Substitutions in a nanobody against a Prevotellaceae acyltransferase

Target, an acyltransferase from Prevotellaceae: MNPILIIGDDCQFGAFTHITCSNKIVIKNHCLLGKWVTISDNNHGNTDLDSLLIHPIEREITSKGSITIEEDVWIGDKVTILSNVVIGKGTVIAANSVVTKSVPPYSVVAGNPAQIIKRRKK

Starting nanobody, numbered sequentially along the chain: DVQLVESGGGLVQPGGSLRLSCAYSGSISSIAYMDWYRQAPGKERELVAGIFVGRTVYADSTNYADSVKGRFTISRDSAKNTVYLQMNSLKPEDTAVYYCNAESQYDPSFPDYWGQGTQVTVSS

Predicted starting complex, target first:
Amino acid sequence: MNPILIIGDDCQFGAFTHITCSNKIVIKNHCLLGKWVTISDNNHGNTDLDSLLIHPIEREITSKGSITIEEDVWIGDKVTILSNVVIGKGTVIAANSVVTKSVPPYSVVAGNPAQIIKRRKK
Amino acid sequence: DVQLVESGGGLVQPGGSLRLSCAYSGSISSIAYMDWYRQAPGKERELVAGIFVGRTVYADSTNYADSVKGRFTISRDSAKNTVYLQMNSLKPEDTAVYYCNAESQYDPSFPDYWGQGTQVTVSS
């Protein structure tokens, strides 16, 4: 793998936040990330029933896709962002959320899995 | 400009179901959300459900008012440029005129568009 990590201008990261990149992770300008945030574009692969017979460490590391965090995103403490996700500009991810799918711009999402709880009207 | 045509309203008994449709046409590439709103007599118009129809990476992201979660489902058929609101377990409180709305991709110069509305009445 040839990982690419790009972090834009004026981003702030809280303590114990970690990024595991095997594919591509882009964090654009003016993002604020809280403490204990996890951003990972990879894992130990498939969880289908036959894969349960394989020791986890022996499973191949895979990535379902890149992660892009657009401009002006606010990520609360203890958020997990999984692979193949685009977080749209101006979005807020509430603390303790797990983001498994892309989130449109100017949204507030919460929960595990994260769901839109409100959005900006123009 | 964008044209919206709602259909599927009517009279139904409590506990019943209806499916509303909203066909959209015209300059649709600028649309970010297709939403359903409702307005009961003497009340303000309220958002019922929305579905993202813009950039495909966000496609089919949905949101619902708390009062309809678990009972209503918004969906779309992109080949027909139509959004649907499946309304199950209907209550008298769901009685309202339901409006389809097309919201732009966060460009303040792009106006929102509204349909004419379709009446839904839930009564014995």

Every structure and effect on binding described here was computed rather than measured.

Trial 1. Y33T in CDR1 and D112F in CDR3 together scored below the starting sequence. Binder Y33 had rested against target P104 and R119, and binder D112 had formed a salt bridge with target K122. The variant could not be placed reliably on the target. Either the missing ring or the missing charge could have been responsible.

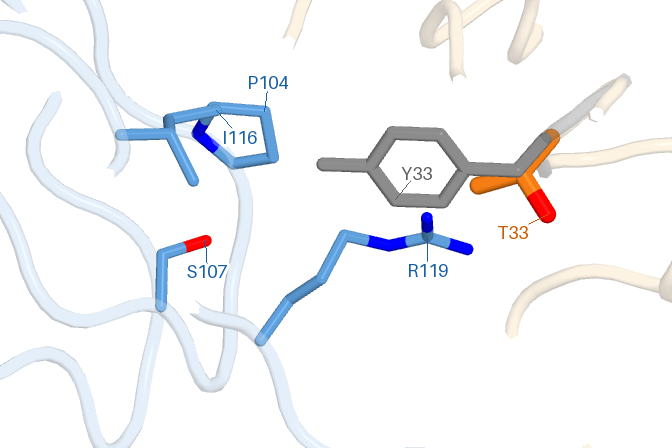
Y33T beside target P104, I116 and R119, with the old side chain in gray, the new one in orange and target residues in blue. The close-ups each come from a single predicted structure, whose polar contacts are dashed; the description keeps to bonds found in a majority of the models.

Trial 2. With G50A in CDR2, the nanobody was predicted to bind more weakly than the parent sequence. The glycine had made no consistent target contact, and the variant gave no dependable model of the complex. The contacts did not explain the loss, although there may have been little room for a side chain.

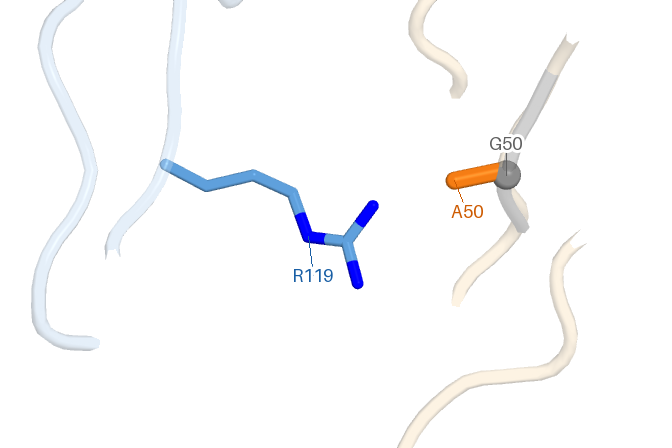
G50A shown with target R119.

Trial 3. Y58A in CDR2, paired with Y106E in CDR3, scored below the parent sequence. Binder Y58 had lain across target V86, G88 and the S102 to P105 loop. Binder Y106 had touched the target's P105 and Y106 and hydrogen-bonded to the P105 backbone. No clear binding mode emerged for the variant. Removing both rings probably left this largely uncharged surface poorly covered, but their shares could not be separated.

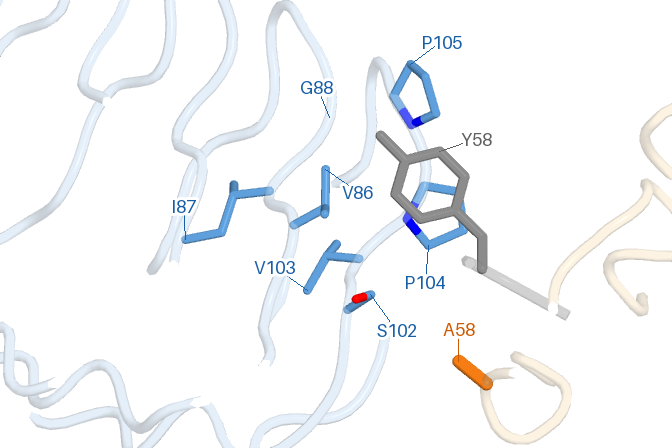
Y58A with target V86, G88 and S102 to P105.

Trial 4. The CDR3 substitutions Y106R and D112E gave a variant predicted to bind more weakly. Its position on the target was uncertain. Arginine replaced the ring that had met target P105 and Y106, and added positive charge near a basic stretch of the target. Glutamate kept the charge that had paired with target K122, but on a longer arm. Repulsion and a poorly spaced salt bridge were both plausible causes.

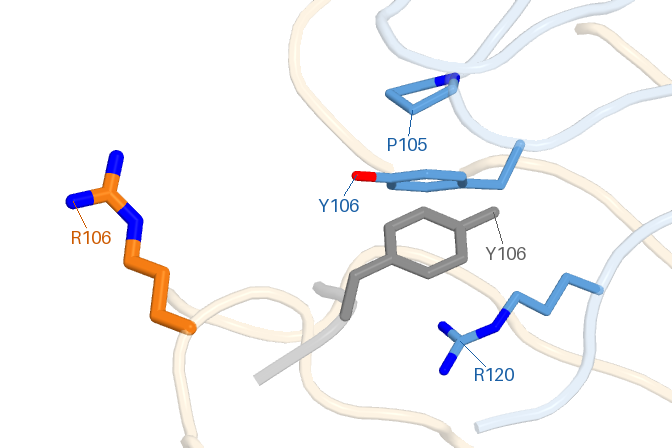
Binder Y106R with the target's P105, Y106 and R120.

Trial 5. Combining Y58H in CDR2 with D107E in CDR3 put the design below the parent sequence. Binder D107 had only grazed target K122, whereas binder Y58 had covered the broad patch around target V86 and P104. The smaller, more polar histidine was therefore the likelier cause, though it was not tested alone and the new contacts could not be established.

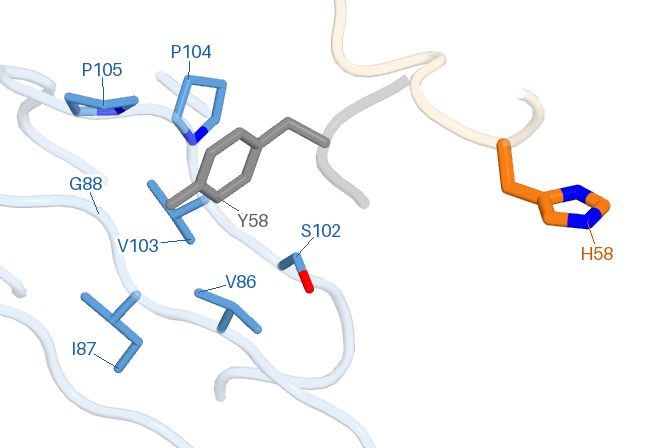
Y58H alongside target V86, G88, V103 and P104.

Trial 6. Y33F in CDR1 and Y58F in CDR2 were together predicted to weaken binding. Both tyrosines had touched target P104, with binder Y33 also reaching target R119. Phenylalanine kept each ring and removed only its hydroxyl, yet no trustworthy complex resulted. This suggested that at least one hydroxyl mattered, although neither had shown a hydrogen bond to the target.

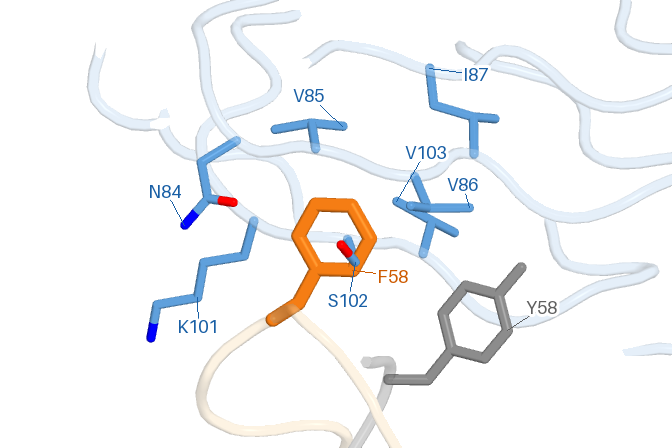
Y58F near target V86, I87, S102 and V103.

Trial 7. R55D in CDR2 scored above the parent sequence. Neither the arginine nor the aspartate held a lasting contact with the target, so direct interactions did not account for the gain. One possibility was that a more negative nanobody suited the target's basic R119 to K122 segment at long range. R55D was carried forward.

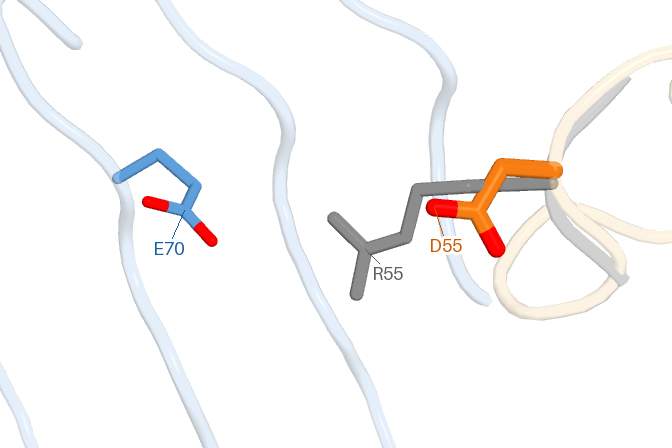
R55D shown with target E70.

Trial 8. Y58S, in CDR2 of the new parent sequence, was predicted to bind much more weakly. The tyrosine had spanned target V86, G88 and S102 to P105, and without it the nanobody had no well-defined placement. Serine offered a hydroxyl but almost none of the surface area. As a lone substitution, it pointed to the large ring as a major support of the interface.

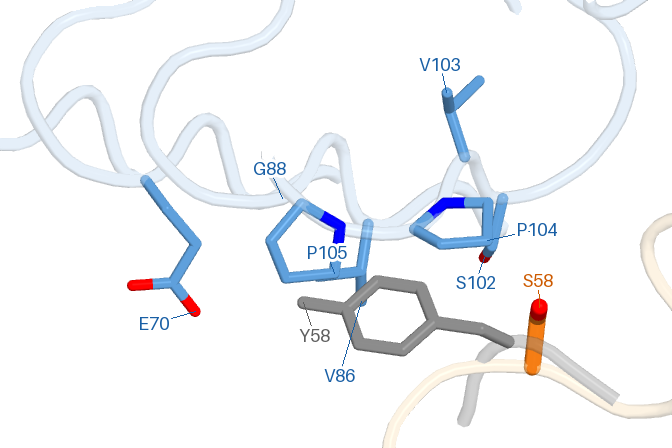
Y58S with target E70, V86 and S102 to P105.

Trial 9. Y33D in CDR1 with V57T in CDR2 scored far below the parent sequence. Binder Y33 had leaned on target R119, while binder V57 had touched target V86 and hydrogen-bonded through its backbone to target S102. The variant's contacts were unresolved. An aspartate could in principle pair with that arginine, but any such benefit was apparently outweighed by the lost ring, the more polar threonine, or both.

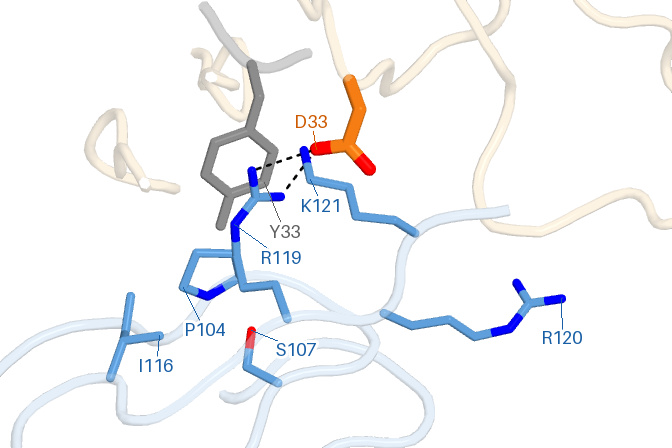
Y33D with target P104, I116 and R119 to K121.

Trial 10. On its own, Y33L in CDR1 was predicted to bind far more weakly. Leucine replaced the ring lying against target R119, and the complex could no longer be modelled with confidence. Hydrophobicity alone seemed insufficient here, perhaps because a flat aromatic face suits an arginine better than a branched aliphatic chain does.

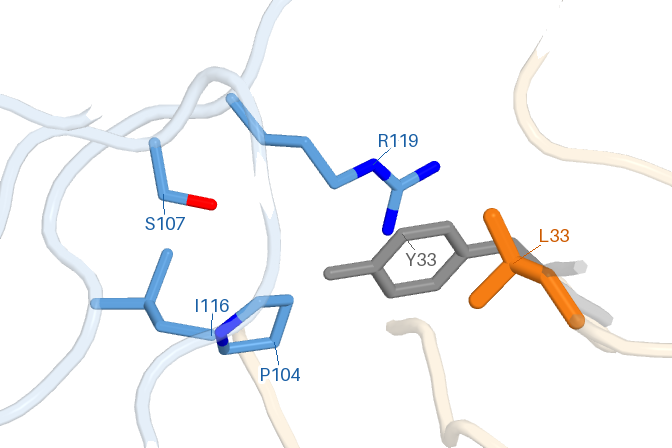
Y33L beside target P104, S107, I116 and R119.

Trial 11. The variant carrying Y33W in CDR1 and Q105D in CDR3 was predicted to bind more tightly. Where the tyrosine of the parent sequence had met only target R119, tryptophan also reached P104 and I116. Binder Q105 had brushed target P105, and D105 made similarly faint contact with target Y106 and R120. The larger ring plausibly covered more nonpolar surface, and the acid may have complemented the nearby positive charge. Neither effect was isolated, and both substitutions were kept.

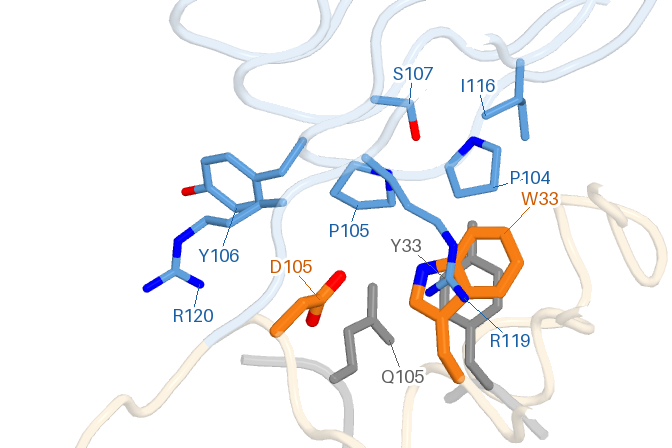
Y33W and Q105D with target P104, P105, Y106, I116, R119 and R120.

Trial 12. V57M in CDR2 scored below the parent sequence. Methionine still touched target V86, but the hydrogen bond from this position's backbone to target S102 disappeared. The longer, more flexible side chain may have shifted the binder loop, giving up a polar contact without finding a new partner.

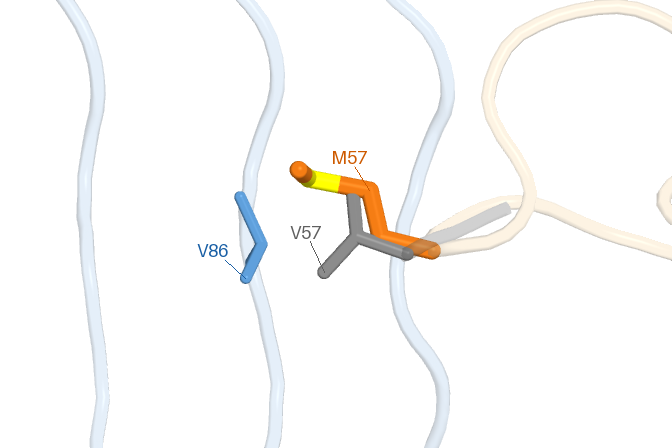
V57M next to target V86.

Trial 13. Weaker binding was predicted for G50S and F52M, both in CDR2. The serine hydrogen-bonded to target R119, which glycine had only skimmed, while methionine kept the phenylalanine's contact with target P104 but lost P105. Elsewhere, binder W33 parted from target I116, and the hydrogen bonds from binder V57 to target S102 and from binder N63 to target R119 were lost. The new bond apparently did not repay this wider loosening.

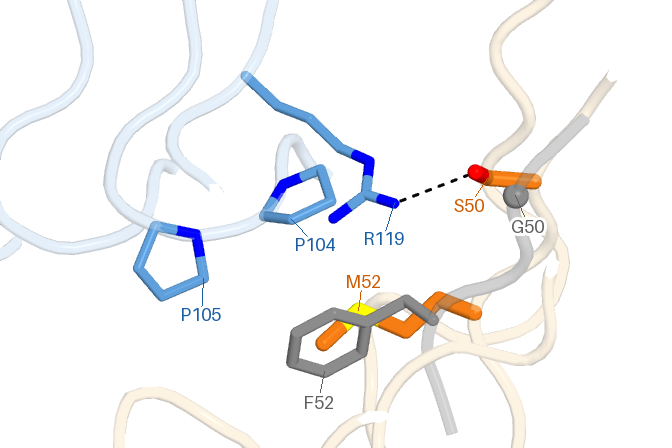
F52M and G50S with target P104, P105 and R119.

Trial 14. W33H in CDR1 fell far below the parent sequence. Tryptophan had bridged target P104, I116 and R119, and the histidine variant had no reliable orientation on the target. A small, polar ring presumably could not cover the same surface. Taken with the leucine result, this suggested a need for both size and aromatic character.

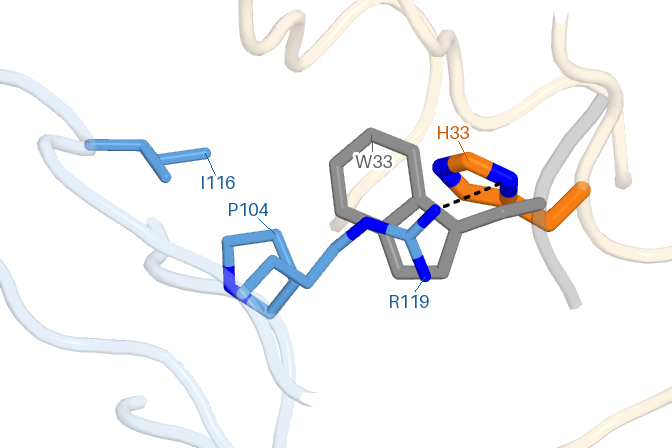
W33H among target P104, I116 and R119.

Trial 15. With Y58I in CDR2 and D107E in CDR3, the nanobody was predicted to bind much more weakly. Isoleucine retained target V86 and S102 to P104 but no longer reached G88 or P105, and binder V57 lost its backbone hydrogen bond to target S102. Binder E107, like the aspartate before it, hardly touched target K122. The contacts implicated reduced coverage at position 58, although a cost from D107E could not be excluded.

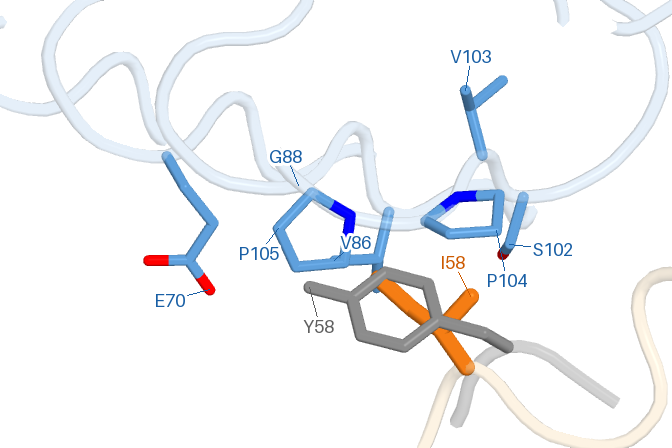
Y58I with target V86, G88 and S102 to P105.

Trial 16. Y58K in CDR2 scored far below the parent sequence. Of the tyrosine's broad footprint, lysine kept only a glancing contact with target S102. Binder A59 came to rest on target P104, but binder V57 lost its hydrogen bond to target S102, and framework N63 lost both its contact with target I116 and its hydrogen bond to R119. A flexible, charged chain seemed ill suited to this mostly nonpolar patch, with effects that spread across the interface.

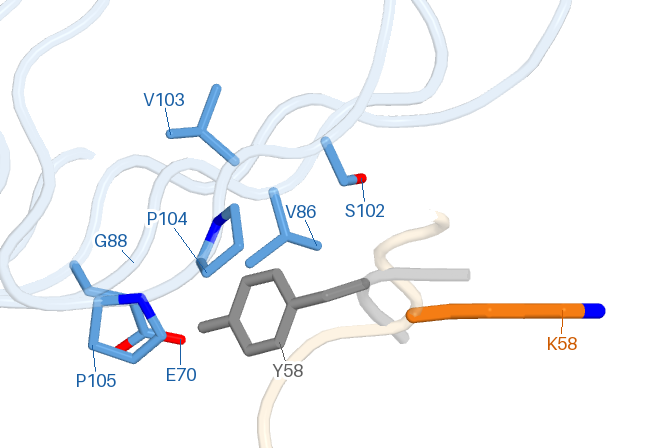
Y58K near target E70, V86, S102 and P104.

Trial 17. F52Y in CDR2 and E103M in CDR3 together scored above the parent sequence. Tyrosine met target P104 and P105, as phenylalanine had. Methionine gave up the glutamate's salt bridge with target K121 and instead lay along R120, K121 and K122. Binder Y37 and N101 gained contacts with target K122, including a hydrogen bond from Y37 to its backbone, while binder F110 lost its backbone hydrogen bond to that lysine. Arginine and lysine have long aliphatic stems, so nonpolar packing may have outweighed the lost charge pair, though the new hydroxyl could also have contributed. Both substitutions were kept.

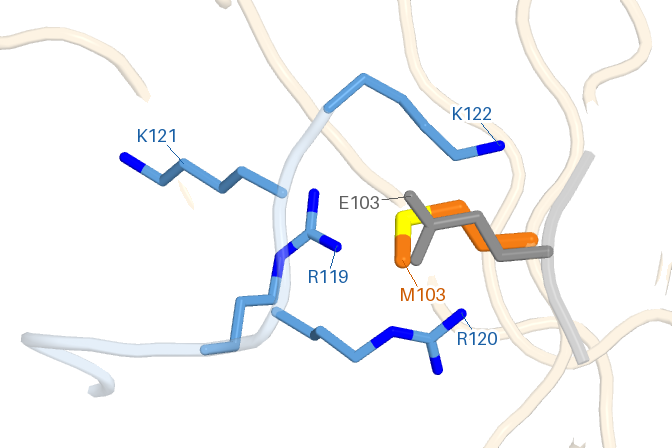
E103M with target R119, R120, K121 and K122.

The best design overall carried Y33W, F52Y, R55D, E103M and Q105D. It scored far above the starting nanobody, and its interface was predicted with moderate confidence.

Final sequence: DVQLVESGGGLVQPGGSLRLSCAYSGSISSIAWMDWYRQAPGKERELVAGIYVGDTVYADSTNYADSVKGRFTISRDSAKNTVYLQMNSLKPEDTAVYYCNAMSDYDPSFPDYWGQGTQVTVSS

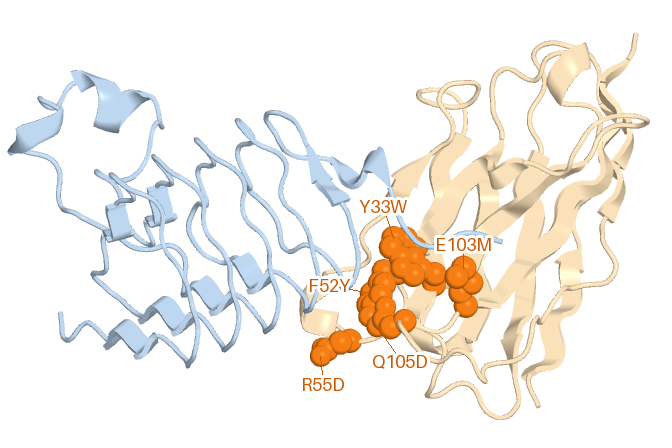
The whole final complex, with the target in pale blue, the binder in pale orange and side chains that differ from the start as orange spheres.

Against this target, the predictions favored large aromatic side chains around target P104. Binder position 58 did best as tyrosine, spanning target V86, G88 and S102 to P105; every variant that replaced it scored lower. Position 33 did best as tryptophan, reaching target P104, I116 and R119. An aromatic ring at binder position 52 covered both target prolines, and a compact valine at 57 went with an intact backbone hydrogen bond to target S102.

Along the target's basic R119 to K122 segment, the predictions favored a mix of acidic and nonpolar partners. Binder D35 and D112 formed salt bridges with target R119 and K122, respectively, framework N63 and Y37 supplied hydrogen bonds, and binder M103 lay against target R120 to K122. Aspartate was preferred to arginine at binder position 55 even without steady contact, whereas W33, Y52, M103 and D105 were supported only as members of pairs. The predictions argued against smaller or nonaromatic residues at binder positions 33 and 58, methionine at 57 and alanine at 50, and, less directly, against replacing binder Y106 or D112.